Researcher: The target is an HTH marR-type domain-containing protein from Methanobacterium.

Target sequence: MFKWKNEELRRELMMNTLDYLSRKRNASIEELADYTGQEYAIIAQLMHDLENKGLIKSETVFNLKNESK

Starting minibinder: PSEEDLERLRAELEELAAEVERAIAEGASEEEEDRIHDKFKRVLREVLRVGVDDEFSQLIGRVRELPIEDVLVVLEVLLNAVRRERAAL

Modelled complex:
Amino acid sequence: MFKWKNEELRRELMMNTLDYLSRKRNASIEELADYTGQEYAIIAQLMHDLENKGLIKSETVFNLKNESK
Amino acid sequence: PSEEDLERLRAELEELAAEVERAIAEGASEEEEDRIHDKFKRVLREVLRVGVDDEFSQLIGRVRELPIEDVLVVLEVLLNAVRRERAAL
């Protein structure tokens, strides 16, 4: 089970990811991890928490190889 | 959204954000938290009505599940969205 060690960091990441999604409309966990400079696992847990709170939705996206978006 | 709607939303969002910041710093009573959640729900409805953001639509029925520290984060995200909409006018 993932426990947040620093509430201030959690809220900072929450702000940064929600603001990013507000501008970009969607992003993968990999994109958000790159954007925030955090490990994939940390962002994945954050996104799970935000989805549970009703702040984001997740969806599966399939793309054609070499498609730039 | 009209300039008048966006200015009204900005003012309402900033006022509530300041109220929430003070409540966090001083420690809110249950009554103060209830008032904040009520105001947040009203402001969120207005944001959706004006059409600034539709990503928080599922939050309307669940606002009380957010601790006020998280309400502040959402208010700041919404303020940024309002400012972007104004800049696009």

Modeller: All structures and binding effects here are predictions, so experiments might show something different.

Researcher: Is binding diminished in the binder's E15R mutant?

Modeller: No, predicted binding is about the same, so the starting design remains the baseline. Position 15 is in the binder's first helix, where neither glutamate nor arginine makes steady contact with the target.

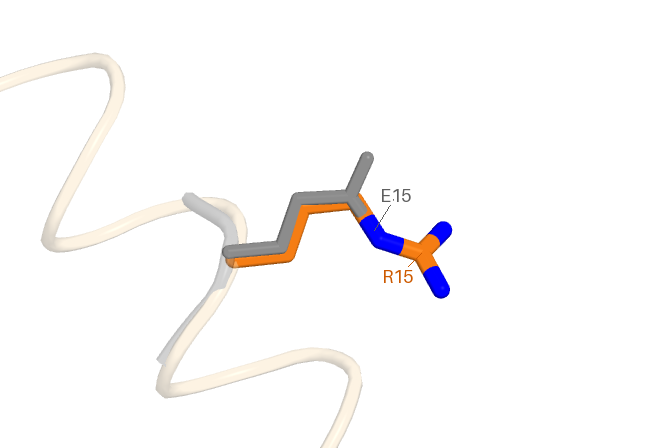
E15R, with the old side chain gray and the new one orange; target residues, otherwise blue, are too distant to appear. Here and below, any dashes link polar atoms that lie close in one sampled model; some don't hold up in repeat predictions, and the text doesn't count them.

Researcher: How would you classify F56Y+Q58N: affinity-enhancing, affinity-reducing or neutral?

Modeller: Affinity-enhancing in the prediction, and it becomes the baseline. In the binder's loop, tyrosine rests against target L55 as phenylalanine did. The shorter asparagine gives up packing against target K57 and only grazes G54, while binder E55 loses its salt bridge to target R25. These contacts don't explain the gain.

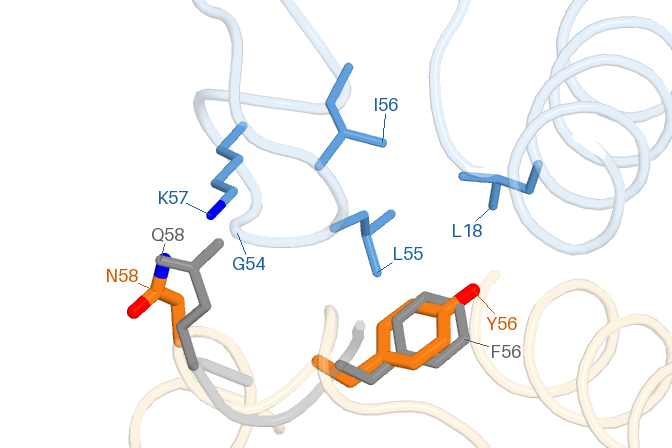
F56Y+Q58N beside target L18, G54, L55, I56 and K57.

Researcher: Does N58I+R84M bind more tightly than the baseline?

Modeller: No, it is predicted to bind far less tightly, and the baseline stays. The mutant has no reliable bound arrangement. Binder N58 made little contact, but R84, in helix 3, formed a salt bridge with target D19, hydrogen-bonded to S22 and lay against R23. Methionine cannot replace those polar bonds, which may contribute.

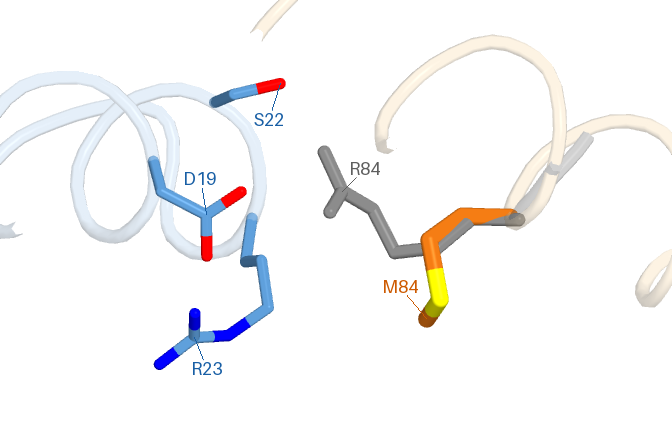
R84M laid onto the earlier pose, near target D19, S22 and R23.

Researcher: Does E55M+L66R strengthen binding?

Modeller: No, modelled binding gets much weaker, so neither loop change is kept. Binder E55 only brushed the target, whereas L66 sat against target K53 and L55. Arginine might be repelled by that lysine, but the mutant's placement is too uncertain to tell.

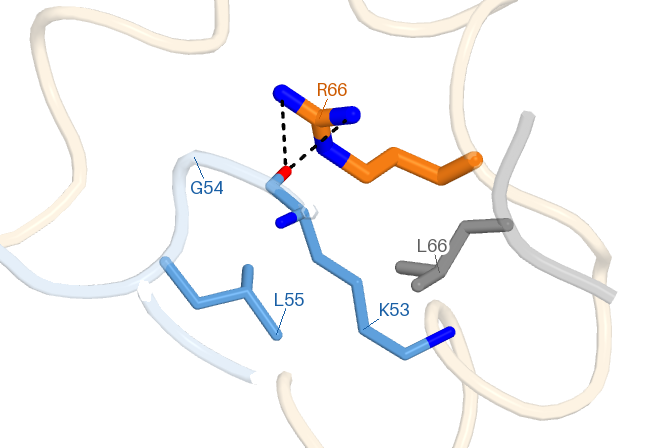
L66R with target K53, G54 and L55.

Researcher: What happens to predicted affinity with E55Q?

Modeller: It rises, making this the baseline. Glutamine keeps the loop residue's size and removes its charge. Glutamate skimmed target G54, L55 and K57; glutamine also skims L18, L21 and S22. Such faint contacts leave the cause unclear.

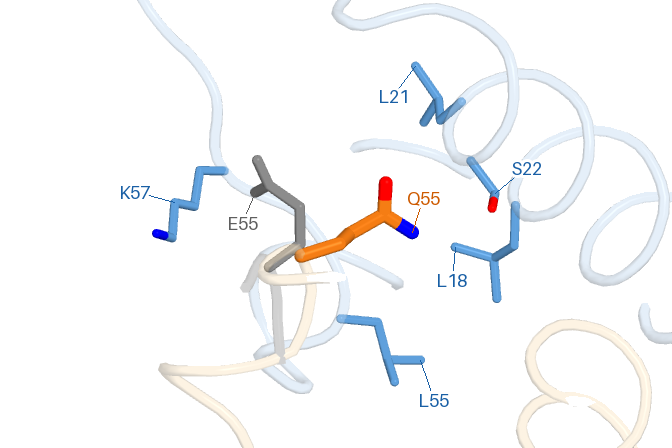
E55Q with target L18, L21, S22, L55 and K57.

Researcher: Does L66W+E69Y tend to improve or spoil binding?

Modeller: It spoils predicted binding badly and is dropped. Binder L66 packed against target L55, and E69, in helix 3, against target R11. No convincing complex emerges with the aromatics. Their bulk may fit poorly, or losing a negative charge near R11 may matter.

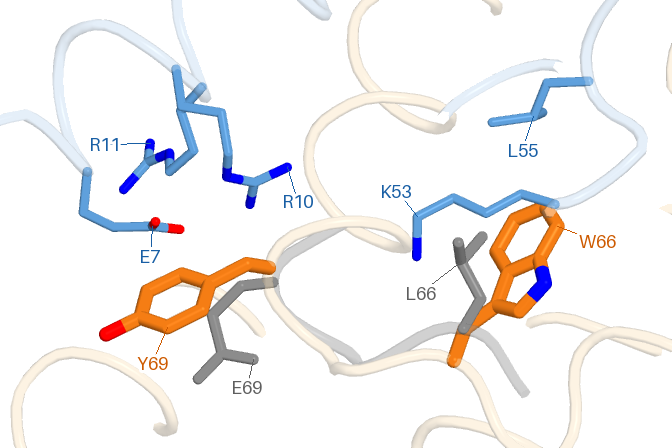
L66W+E69Y among target E7, R10, R11, K53 and L55.

Researcher: Is binding diminished with V73E+R84D?

Modeller: Yes, greatly in the prediction, with no dependable pose, so the baseline stands. Binder V73, in helix 3, nestled against target R11, M14 and M15. Glutamate would put charge on that largely greasy patch, while aspartate at 84 would face target D19, the arginine's former salt-bridge partner. Either could be costly.

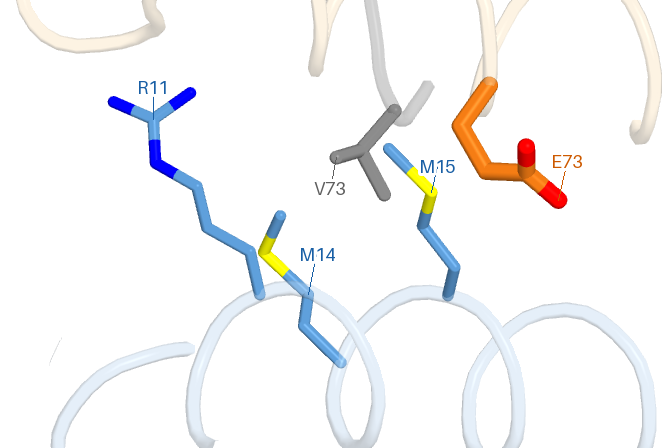
V73E with target R11, M14 and M15.

Researcher: Is L66N affinity-enhancing, affinity-reducing or neutral?

Modeller: Neutral, as computed, so leucine stays. In this baseline it lies against target L55, whereas asparagine lies against K53. Apparently this loop position can accept a modest polar side chain.

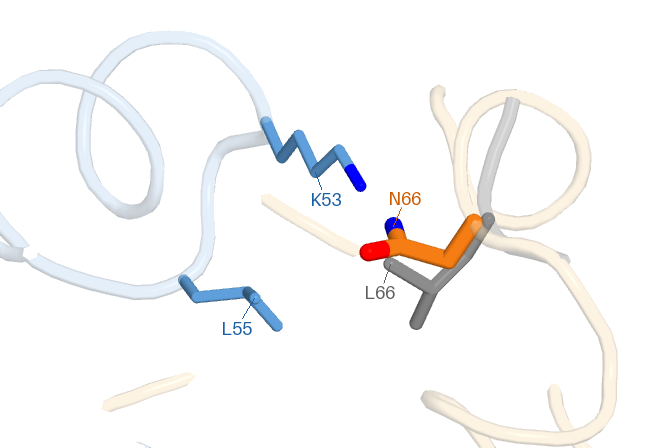
L66N beside target K53 and L55.

Researcher: Does L13I bind more tightly than the baseline?

Modeller: No, it is expected to bind about as tightly and isn't carried forward. Neither isomer at this helix 1 position steadily touches the target.

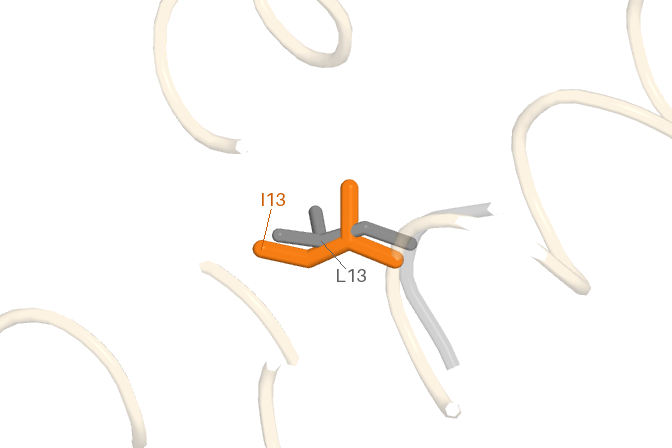
L13I, with no target residue near enough to draw.

Researcher: Does L59A+E76Q strengthen binding?

Modeller: Yes, it strengthens predicted binding and becomes the baseline. In the loop, L59 leaned on target L55; alanine instead sits against G54 and forms a backbone-to-backbone hydrogen bond with it. In helix 3, residue 76 keeps its contact with target M15. Binder D54 also gains a backbone hydrogen bond to target K57, and binder V74 now meets target L55. A smaller side chain may let the backbones approach, though neither change is tested alone.

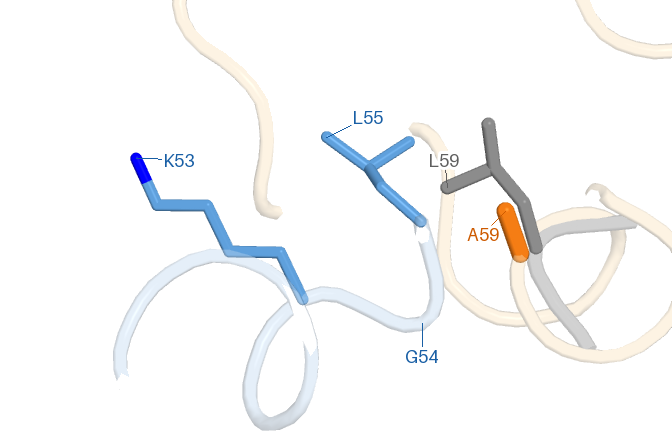
L59A beside target K53, G54 and L55.

Researcher: Describe the effect of K41Q+Y56K on predicted affinity.

Modeller: It rises, and both changes join the baseline. Position 41, in helix 2, has no steady target contact either way. Lysine at 56 keeps tyrosine's packing against target L55 and adds a hydrogen bond to its backbone, which plausibly helps, although the changes aren't separated. Binder E65 gains a backbone hydrogen bond to target K53. In exchange, binder D53 and D54 lose hydrogen bonds to target S22 and K57, and binder N58 loses packing against target G54.

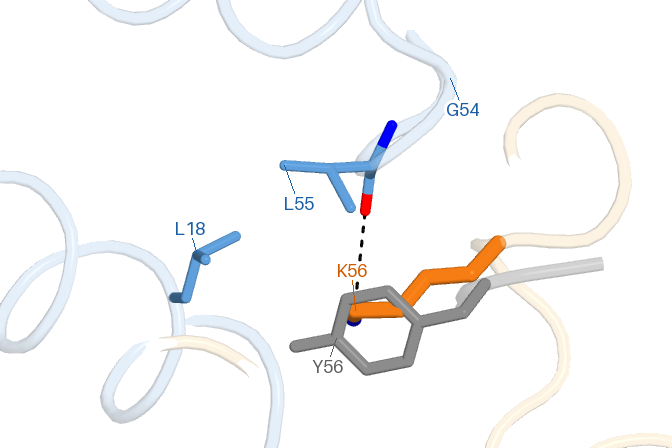
Y56K with target L18, G54 and L55.

Researcher: Is Q76F+R84T likely to improve or spoil binding?

Modeller: It is predicted to spoil it severely, so both are discarded. Phenylalanine still meets target M15, but threonine loses arginine's hydrogen bond to target S22 and scarcely reaches R23, suggesting that length matters at 84. The binder's loop also loses bonds to target R25, G54 and K57.

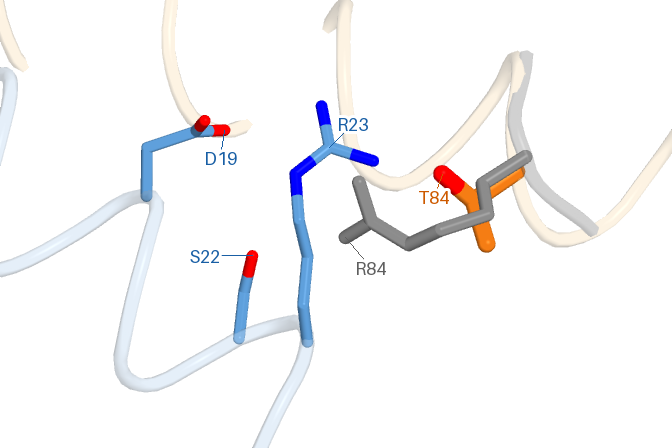
R84T near target D19, S22 and R23.

Researcher: Does Q55L+A81R diminish binding?

Modeller: Yes, modelled binding drops sharply, and the baseline holds. Binder residue 55 touches the target only lightly before and after. In helix 3, A81 grazed target S22, and arginine hydrogen-bonds to its backbone; binder E65 also gains a salt bridge to target K53. However, binder K56 loses its packing, and S57 and A59 lose hydrogen bonds to target K57 and G54. Those loop losses may outweigh the gains.

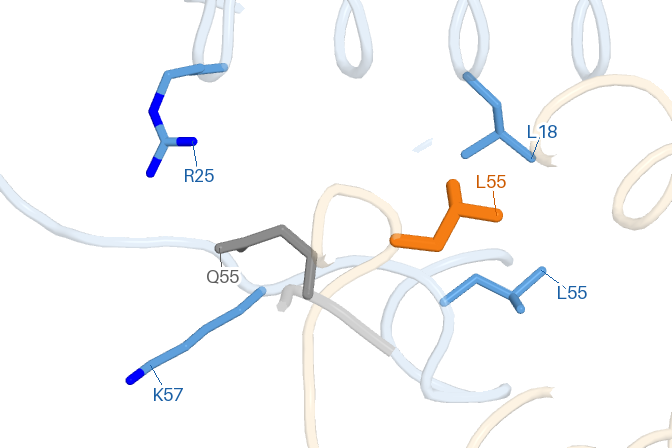
Binder Q55L with target L18, R25, L55 and K57.

Researcher: How would you classify the effect of Q55S+S57W on affinity?

Modeller: Affinity-reducing in the model, so it is set aside. Serine at 55 loses glutamine's faint contacts, and tryptophan trades a hydrogen bond to target K57 for packing against target L55. Binder N58 gains packing against target G54, but binder K56 and A59 lose theirs, perhaps because the large ring shifts the loop.

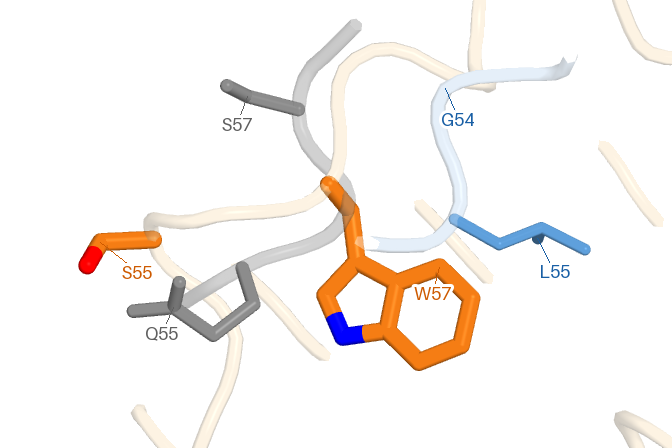
Q55S+S57W near target G54 and L55, with the old binder laid onto the new pose.

Researcher: Does A59V+D70A bind more tightly than the baseline?

Modeller: No, far less tightly by prediction, and it is rejected. Its position on the target is unresolved. Binder D70, in helix 3, formed salt bridges with target R10 and R11 and touched M14. Alanine cannot make those bridges, and branched valine might crowd target G54, where binder A59 sat closely.

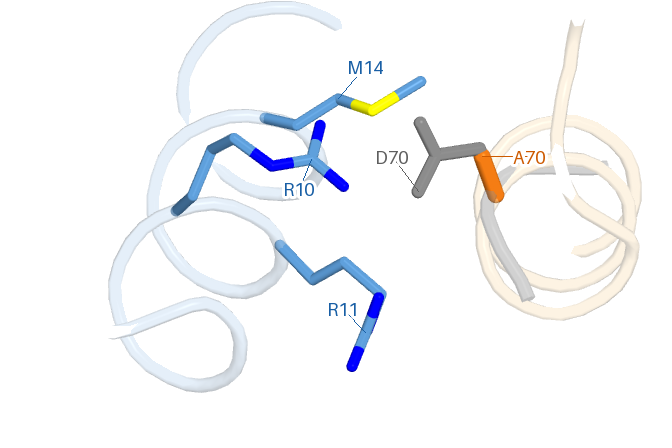
D70A laid onto the earlier pose, with target R10, R11 and M14.

Researcher: Does V73M+V77F strengthen binding?

Modeller: No, computed binding becomes much weaker, so both helix 3 valines stay. Binder V73 fitted against target R11, M14 and M15, and binder V77 against target M15 and L18. The mutant has no trustworthy pose, possibly because larger side chains hold the helices apart.

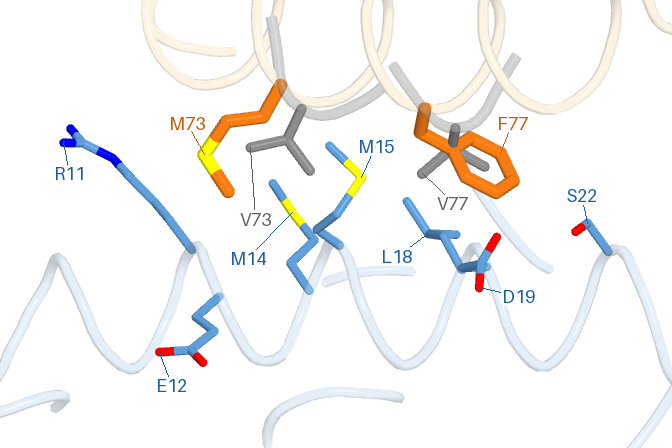
V73M+V77F facing target R11, M14, M15, L18 and D19.

Researcher: How does predicted affinity respond to A59T+R62A?

Modeller: It falls steeply, leaving the baseline unchanged. Threonine still touches target G54 and hydrogen-bonds to its backbone. Alanine at loop position 62 loses arginine's hydrogen bond to the target N52 backbone and hardly reaches K53. Binder D54 loses its salt bridge, K56 its packing and E65 its hydrogen bond, suggesting that the pair unsettles the wider loop.

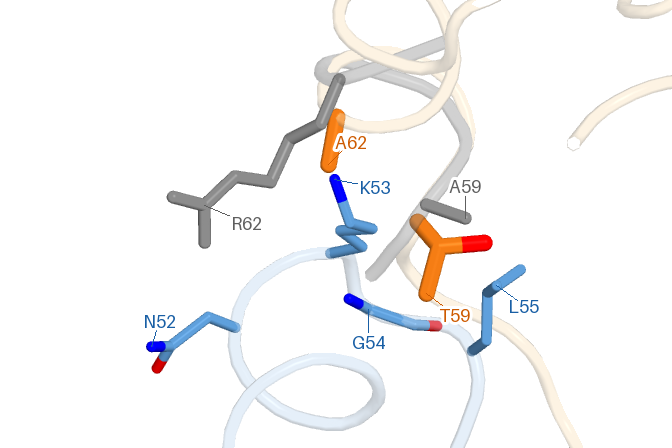
A59T+R62A beside target N52, K53, G54 and L55.

Researcher: Does V77L tend to improve or spoil binding?

Modeller: It greatly spoils predicted binding, so valine stays. Leucine still meets target M15 and L18 and now reaches D19, while binder N58 gains packing against target G54. But binder Q76 loses its packing against target M15, and binder N80 its hydrogen bond to target D19. One extra carbon and different branching seem enough to disturb the neighbours.

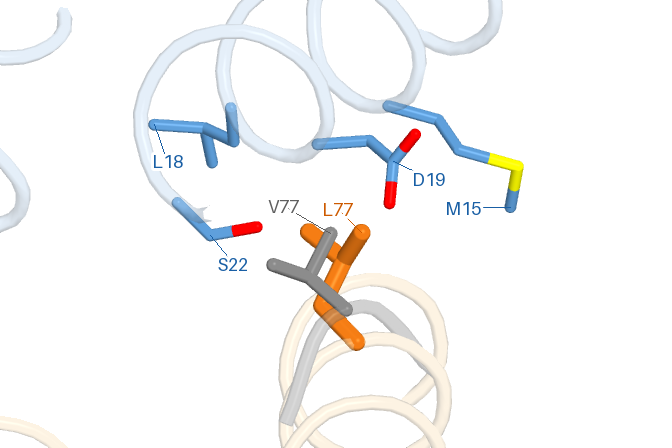
V77L with target M15, L18, D19 and S22.

Researcher: Is binding diminished in E69W+D70S?

Modeller: Yes, heavily in the prediction, and neither change is kept. No credible bound structure results. Binder E69 lay against target R11, and binder D70 bridged to target R10 and R11. Removing both acids probably sacrifices that charge match, though tryptophan's bulk could also contribute.

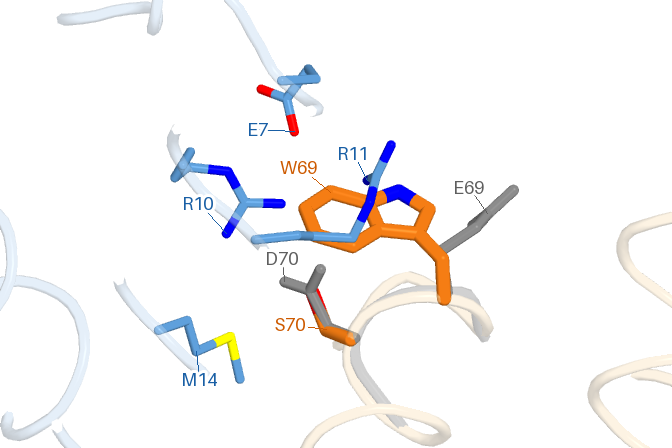
E69W+D70S laid onto the earlier pose, near target E7, R10, R11 and M14.

Researcher: Which design is best overall?

Modeller: The one carrying K41Q+E55Q+F56K+Q58N+L59A+E76Q. It is predicted to bind far better than the start, with a confidently modelled interface.

Final sequence: PSEEDLERLRAELEELAAEVERAIAEGASEEEEDRIHDKFQRVLREVLRVGVDDQKSNAIGRVRELPIEDVLVVLQVLLNAVRRERAAL

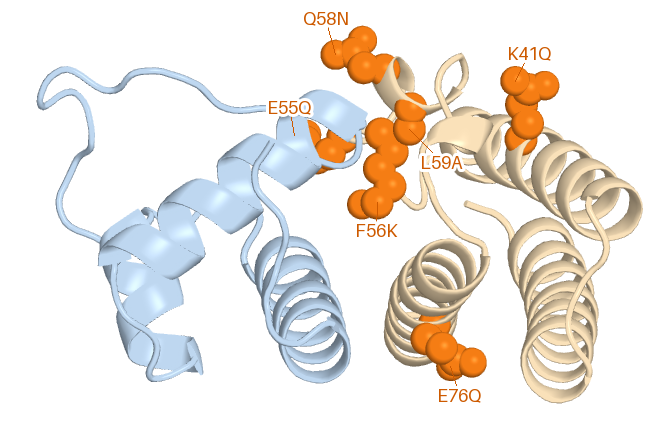
The final complex, with the target pale blue, the binder pale orange and the changed side chains as orange spheres.

Researcher: What does this target want from a binder?

Modeller: The predictions favor two contact regions. Along binder helix 3, they favor acids at 69 and 70 by target R10 and R11, and compact valines at 73 and 77 against target M14, M15 and L18. Binder V74 and Q76 add packing, while the amide of N80 and the long side chain of R84 hydrogen-bond to target D19 and S22.

In the binder's loop, they favor small A59 against the target's G54 backbone, and long donors, K56 and R62, reaching the backbone at target L55 and N52. Binder D54 pairs with target R25, and binder S57 and E65 add hydrogen bonds. Glutamine is preferred at 55, and leucine or asparagine serves at 66.

They argue against enlarging binder V77. Less certainly, since those changes come in pairs, they also disfavor bulk at 57, 66 or 73, charge at 73, removing the acids at 69 and 70, and shortening R62 or R84.